Researcher: How does a nanobody hold a site where exposed leucines sit among acidic loop residues, with arginines on a nearby helix? The target is a TIGR02646 family protein from Myxococcota.

Target sequence: MIHVAPQPEPADFDARVRQKGQEDLQGTDELRPHWRHCSLQLWAAYRGVCAYSCLYIPRGTGALTVDHLLPKSKQRALAYEWSNYRLACSRMNARKNAFEDVLDPFEVQDGWFALDLSTLQVTPGAGLPAQVQQRVQDTIDRLDLNDDEFITARTAYYDSYRDGDLAFRHLRKHFPFLAKELVRQGLVQP

Starting nanobody: QVQLQESGGGLVQPGGSLRLSCAASGFLIGLYSMYWVRQAPEKGLEWVSVISSGLGLSYYADSVKGRFTVSRDNAKNTLYLQMNSLKPEDAAQYYCAKYEAGGSSGDYLVRGQGTQVTVSS

Predicted complex (target, then binder):
Amino acid sequence: MIHVAPQPEPADFDARVRQKGQEDLQGTDELRPHWRHCSLQLWAAYRGVCAYSCLYIPRGTGALTVDHLLPKSKQRALAYEWSNYRLACSRMNARKNAFEDVLDPFEVQDGWFALDLSTLQVTPGAGLPAQVQQRVQDTIDRLDLNDDEFITARTAYYDSYRDGDLAFRHLRKHFPFLAKELVRQGLVQP
Amino acid sequence: QVQLQESGGGLVQPGGSLRLSCAASGFLIGLYSMYWVRQAPEKGLEWVSVISSGLGLSYYADSVKGRFTVSRDNAKNTLYLQMNSLKPEDAAQYYCAKYEAGGSSGDYLVRGQGTQVTVSS
């Protein structure tokens, strides 16, 4: 994971999502997924990159979702607030679930997560305060960031770049964590 | 060990103000969403406010919105609740809290001993 800068609320968000959700918030019934009405706006605002995996989510074939940072099961009143939304692929959203032991992508600083270029495993960065390192490790474990599918996906990007099949500018757009790690590790000039 | 200690409660007249403090130890409050909850006699636990980790986005229950302000000082590892325009219905035991990762049933709310707020003329 890398730092994700918060993006401004869309001008039509109040009409598209918030107002539609007000009727649901007045009751005790299950909240309807009005947040889905802004899913493509969220995708565009964050350039299609999953906040958690840092992998690009293709619109046609990807499983983009709106993740609630503060879960709607715990914080019903925040279910229809843009500031509580993160762009996530469906797998990351499902693994995060209602757990709050996952770092907020808006909180993450560069260098908190590192990528081992020999194994393509995500690790805590070097020299972190112990409590930051523990939060990073909890996030890796909760999201299972080192499962075989994510290692395979990261390996495919790295191998294609090394083989000359992908430009570095493509990595900056579609796997920005790898692009930043290549610079930090001295394999690419800034 | 996660420990939370609330203070700053007391007796106040309607329309008065109080500032609650929550001293935290065993974790860095800036890395967690931090909650204020309250319990009035013969009522369940009521959510009051939350401040998110990192940038510190703040959210409030409708009953306190515009009157209460949550904040934190990461250097002192302390959470605050500024309570203005207090009403009799705000009288409760106030707790600061965070979620802790649990076993198979998910996470659970960890809170301190609380601090009593009493509002009377």

Modeller: It has to cover nonpolar surface while satisfying the charges around it. These structures and outcomes are model predictions, so experiments might differ. Numbering is sequential along each chain, with no antibody scheme. Each step edits the template, the best binder so far.

Researcher: In S53T/Y59L/Y99L, binder S53 hydrogen-bonds to target E107, Y59 covers target L70 and L78 and bonds to S83, and Y99 lies against target K74 and E100. Does the variant show enhanced predicted affinity?

Modeller: No, greatly diminished. No reliable pose emerges, so contacts cannot identify the cause.

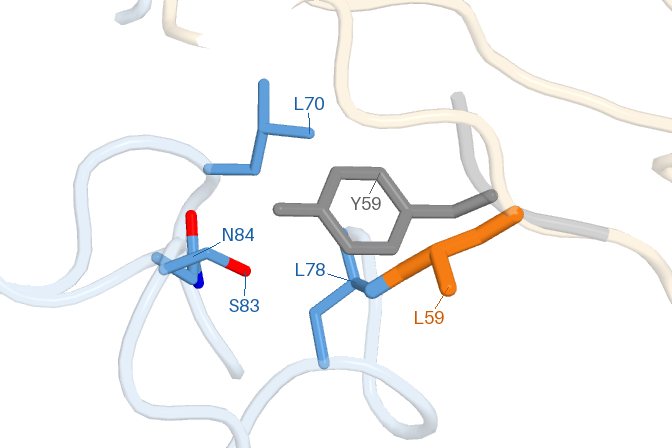
Y59L, with the old side chain gray, the new one orange, and target L70, L78, S83 and N84 blue. The close-ups each come from a single predicted structure, whose polar contacts are dashed; the text counts only contacts that most of the models share.

Researcher: L28T/Y32T changes CDR1, where L28 contacts target Q131 and Y32 rests on target R135. Is the binder predicted to become less sticky?

Modeller: Yes, far less, and its placement is uncertain. Threonines may be too short to preserve that packing.

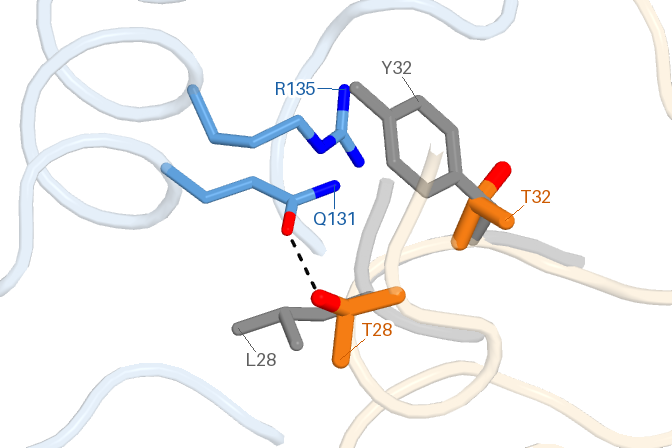
L28T/Y32T beside target Q131 and R135.

Researcher: Y59N/Y99P replaces the tyrosines facing the target's leucines and its K74 and E100. Could that cost some grip?

Modeller: No, the predicted grip tightens, and this becomes the template. In a shifted pose, binder N59 hydrogen-bonds to target Q75 and still meets L78, while binder P99 rests on target E100. A compact amide may suit this polar edge, and proline may stiffen CDR3, but neither edit is isolated.

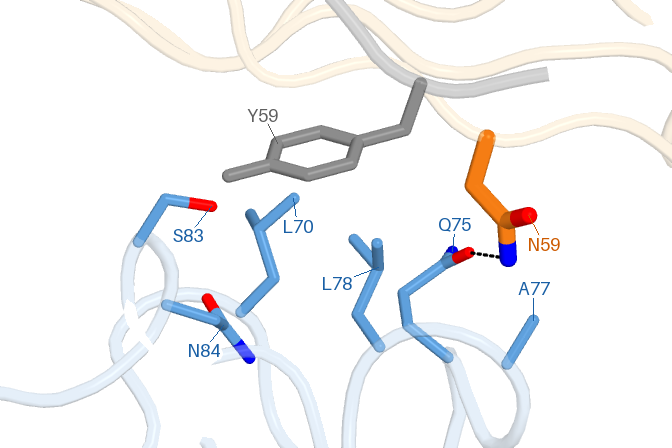
Y59N among target L70, Q75, L78 and S83.

Researcher: Would N59Y/P99A/A101G make a stronger or weaker binder? It replaces those partners of target Q75, L78 and E100, plus binder A101, which has no lasting contact.

Modeller: Much weaker, by prediction. There is no dependable pose to explain why.

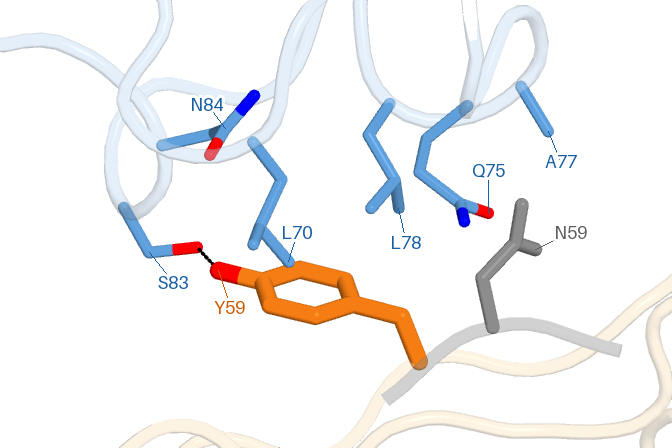
N59Y near target L70, Q75, L78 and S83.

Researcher: For L57I/A101G/G103R, binder L57 lies against target S83 and N84, binder A101 is free, and G103 grazes target F99 and E100. Is computed affinity enhanced?

Modeller: Yes, enhanced, and the edits carry forward. Binder I57 adds target L70 to its contacts. Target E100 loses binder P99 but gains a backbone-to-backbone hydrogen bond with binder G102 and another bond from S104. Either the packing or the reseated CDR3 could account for the gain.

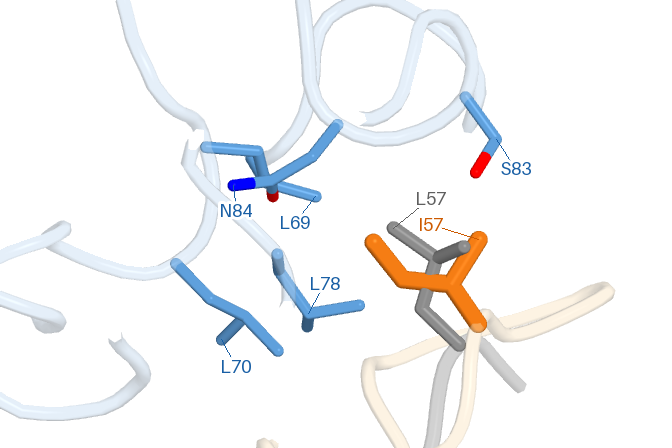
L57I beside target L70, S83 and N84.

Researcher: With S52M/N59Y, does the binder become less sticky? S52 contacts target L70, and N59 holds target Q75 and L78.

Modeller: Yes, much less in the prediction. Binder M52 reaches target L69, L70 and N84, and Y59 bonds to target S83, but the pose shifts and both new bonds to target E100 vanish. The added bulk may push the binder out of register.

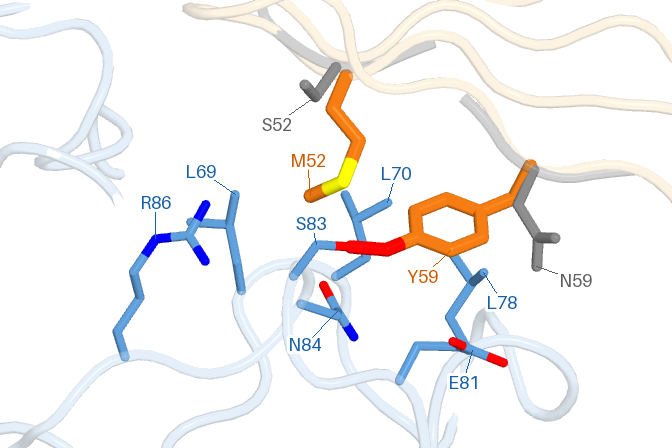
S52M/N59Y near target L69, L70, L78 and S83, with the old binder overlaid on the new pose.

Researcher: Binder L55 only brushes target E107. Could L55G loosen the grip?

Modeller: No, the modelled grip tightens, so the template takes it. G55 has no lasting contact, while binder I57 gains target L69 and binder S52 loses its packing against target L70. Glycine probably lets CDR2 settle more comfortably.

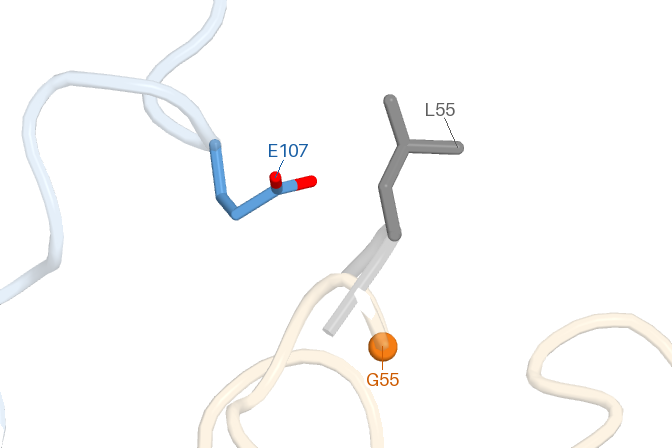
L55G near target E107.

Researcher: Binder S52 now skims target L69. Would S52D be stronger or weaker?

Modeller: Weaker, as computed. The aspartate sits near target D104, and binder I57 loses target L69. Repulsion between the carboxylates is the likely reason.

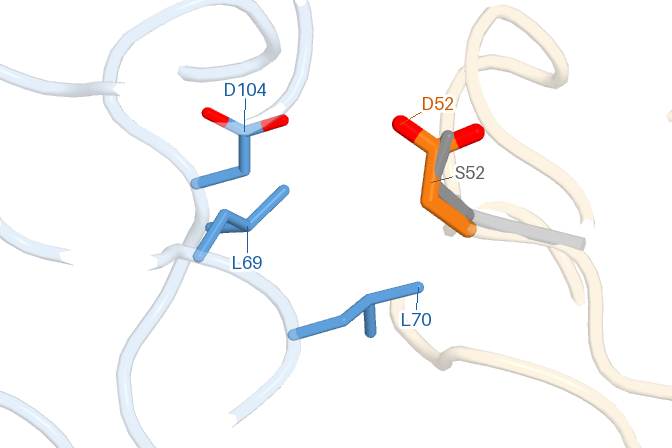
S52D with target L69, L70 and D104.

Researcher: In S33R/G102D, binder S33 grazes target L70, and G102 lightly meets target F99, E100, D101 and R142. Does predicted affinity rise?

Modeller: No, it falls. Binder R33 bonds to the backbone of target L69 and lies against L70 and E100. Binder D102 forms a salt bridge with target R142 but also approaches target D101, which may offset the attraction.

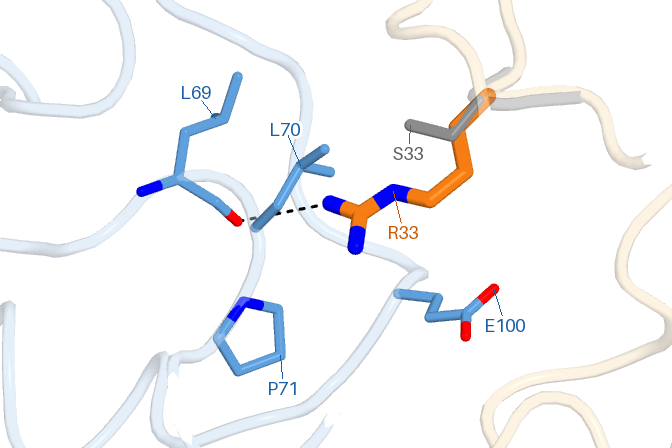
S33R beside target L69, L70, P71 and E100.

Researcher: S33N/G56R changes that same serine by target L70 and a glycine that brushes target S83. Is the binder less sticky?

Modeller: No, it is predicted to be stickier and becomes the template. Binder N33 hydrogen-bonds to target E100. Binder R56 lies along target P6 and F106 and forms a salt bridge with E107. Arginine plausibly suits this patch because its long chain covers nonpolar surface while its tip meets an acid, though both edits may contribute.

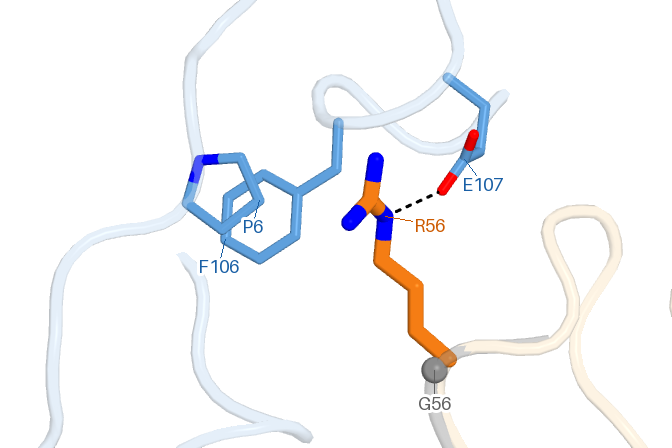
G56R with target P6, F106 and E107.

Researcher: Could Y32S/S52W/R56M cost grip? It replaces that arginine, the tyrosine on target R135 and the serine skimming target L69.

Modeller: Yes, the predicted grip loosens sharply. Binder W52 covers target L69 and L70, but S32 and M56 hardly reach the target, and the salt bridge disappears. The new nonpolar contact apparently cannot repay those losses.

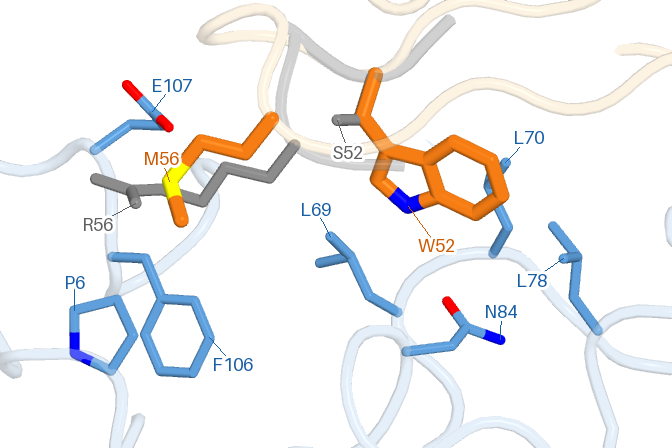
S52W/R56M near target L69, L70, P6, F106 and E107.

Researcher: Is N33S/N59Y/L109G stronger or weaker? Binder N33 bonds to target E100 and N59 to target Q75, while binder L109 has no stable contact.

Modeller: Far weaker in the model. Binder Y59 bonds to target S83 instead, S33 merely grazes target L70, and G109 stays clear. Target E100 loses its bonds with binder positions 33 and 102, which probably contributes.

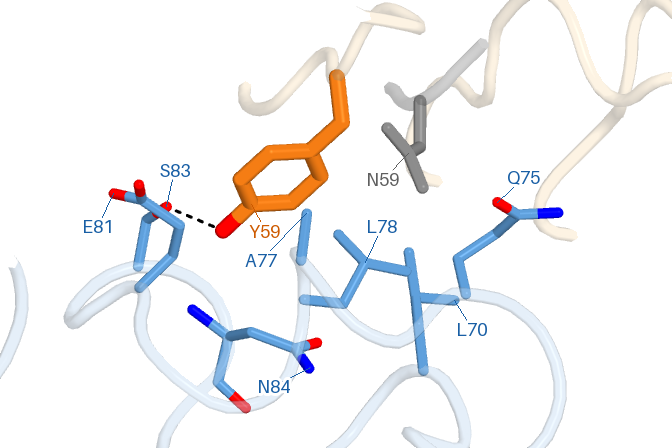
N59Y among target Q75, L78, E81 and S83.

Researcher: For L28E/R56N, binder L28 rests on target Q131, and R56 spans target P6, F106 and E107. Is affinity expected to improve?

Modeller: No, it is diminished. Binder E28 and G26 make backbone hydrogen bonds to target Q131, but N56 finds no lasting partner. Asparagine likely lacks the reach and charge for that patch.

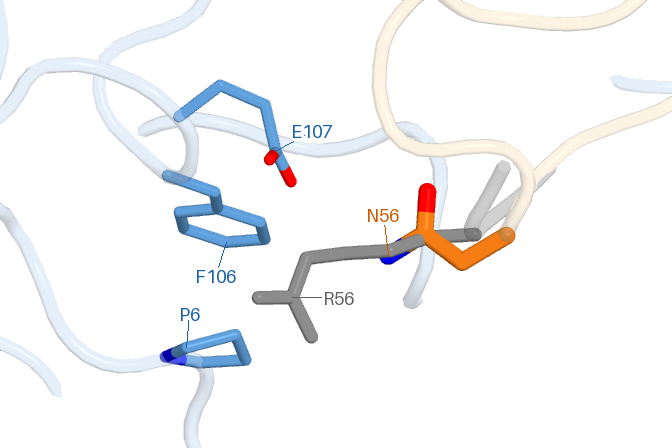
R56N beside target P6, F106 and E107.

Researcher: Binder L31 nestles among target W112, Q131, V132 and R135. Does L31W make it less sticky?

Modeller: Yes, far less by prediction. Tryptophan keeps most contacts, including the backbone bond to target R135, and loses only target Q131. That hardly explains so large a drop, though the ring may be too bulky to fit comfortably.

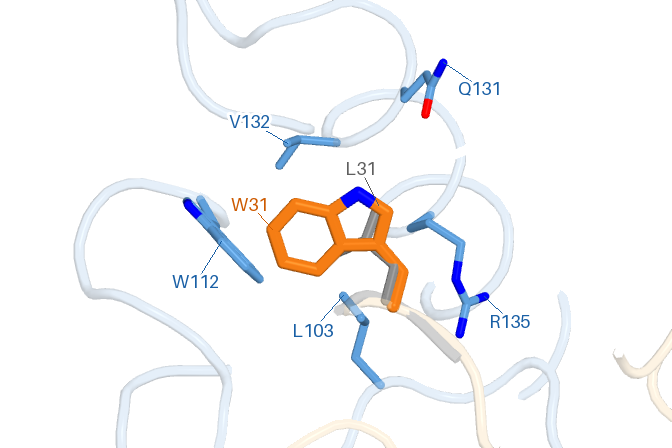
L31W among target W112, Q131, V132 and R135.

Researcher: Could L28R/G102D cost grip? Binder L28 contacts target Q131, and G102 pairs backbones with target E100.

Modeller: Yes, the computed grip loosens. Binder R28 makes a backbone bond to target Q131, but D102 only brushes target D101 and R142. Target E100 loses its bonds to binder positions 102 and 104, suggesting that CDR3 is unseated.

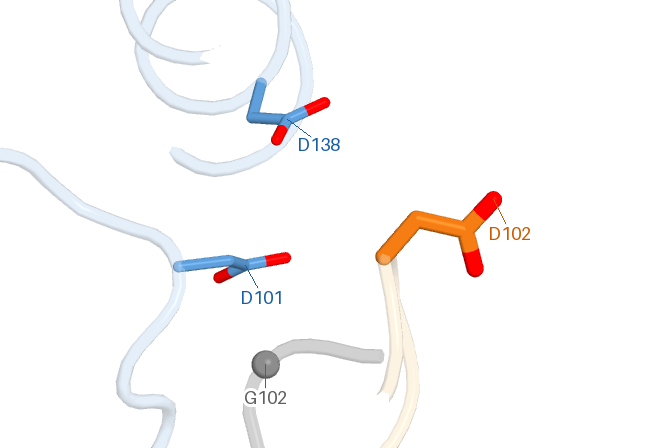
G102D near target D101 and D138, with the old binder overlaid on the new pose.

Researcher: N59Y/G102K/S104D changes the asparagine bonded to target Q75 and both CDR3 partners of target E100. Stronger or weaker?

Modeller: Predicted to be much weaker. Binder Y59 lies against target Q75, A77 and L78, the K102 backbone bonds to target R142, and binder D104 forms a salt bridge with target K74. These seem poor substitutes for the original hydrogen bonds.

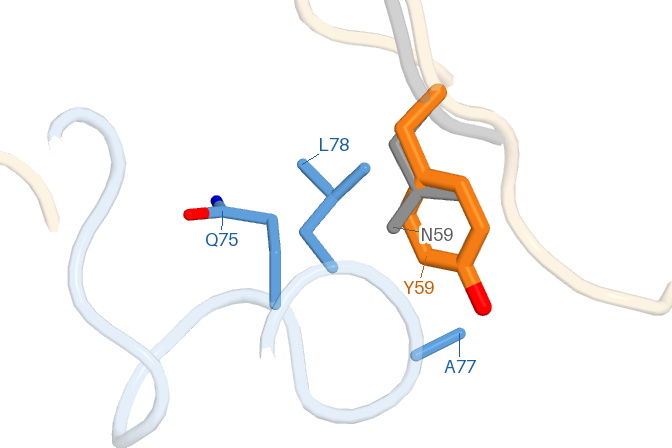
N59Y with target Q75, A77 and L78.

Researcher: Binder Y35 and G102 both hydrogen-bond to target E100. Does Y35E/G102R enhance modelled affinity?

Modeller: No, it diminishes it. Binder E35 approaches target E100 and binder R102 approaches target R142, so both meet like charges. Binder N33 and S104 also release target E100, plausibly as a result of that repulsion.

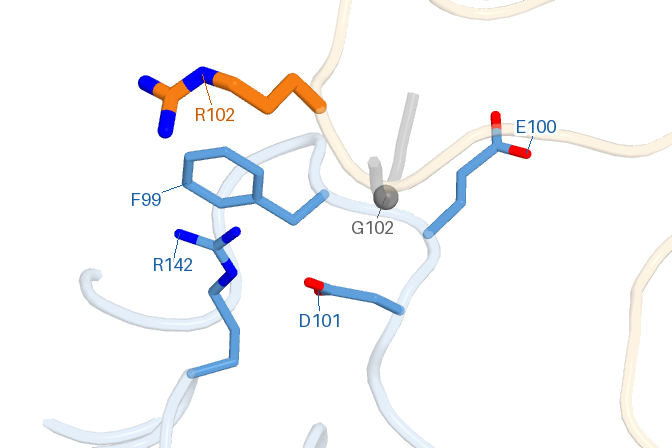
G102R near target F99, E100, D101 and R142.

Researcher: Which design comes out best?

Modeller: The template carrying S33N/L55G/G56R/L57I/Y59N/Y99P/A101G/G103R, which is predicted to bind far better than the start, with a confidently modelled interface.

Final sequence: QVQLQESGGGLVQPGGSLRLSCAASGFLIGLYNMYWVRQAPEKGLEWVSVISSGGRISNYADSVKGRFTVSRDNAKNTLYLQMNSLKPEDAAQYYCAKPEGGRSSGDYLVRGQGTQVTVSS

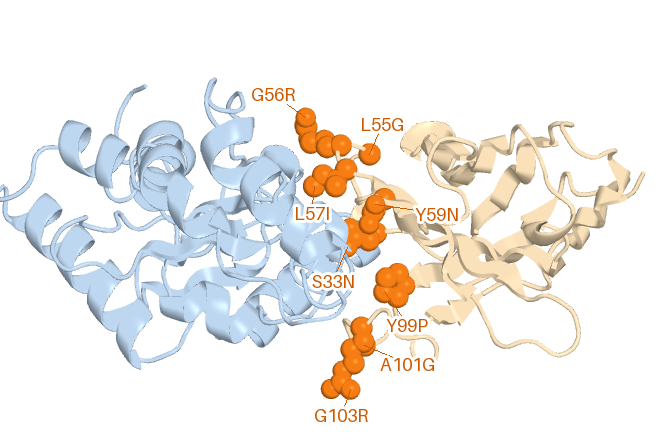
The final complex, with the target pale blue, the binder pale orange and side chains that differ from the start as orange spheres.

Researcher: What does this target want from a binder?

Modeller: The predictions favor neutral hydrogen-bond partners around target E100: binder N33, Y35, S104 and the backbone of G102. They favor moderately sized aliphatic side chains, with binder L31 by target W112 and V132 and binder I57 over target L70 and L78. Binder N59 supplies an amide for target Q75, Y32 a ring against target R135, and R56 a long cation for target P6, F106 and E107, with glycine preferred beside it at binder position 55.

They disfavor tryptophan at binder position 31 and an acid at 52. Designs also fare worse with bulk at 52, an acid at 35, a return to tyrosine at 59, loss of arginine at 56 or either charge at 102, although those edits always come with others, so their individual costs remain uncertain.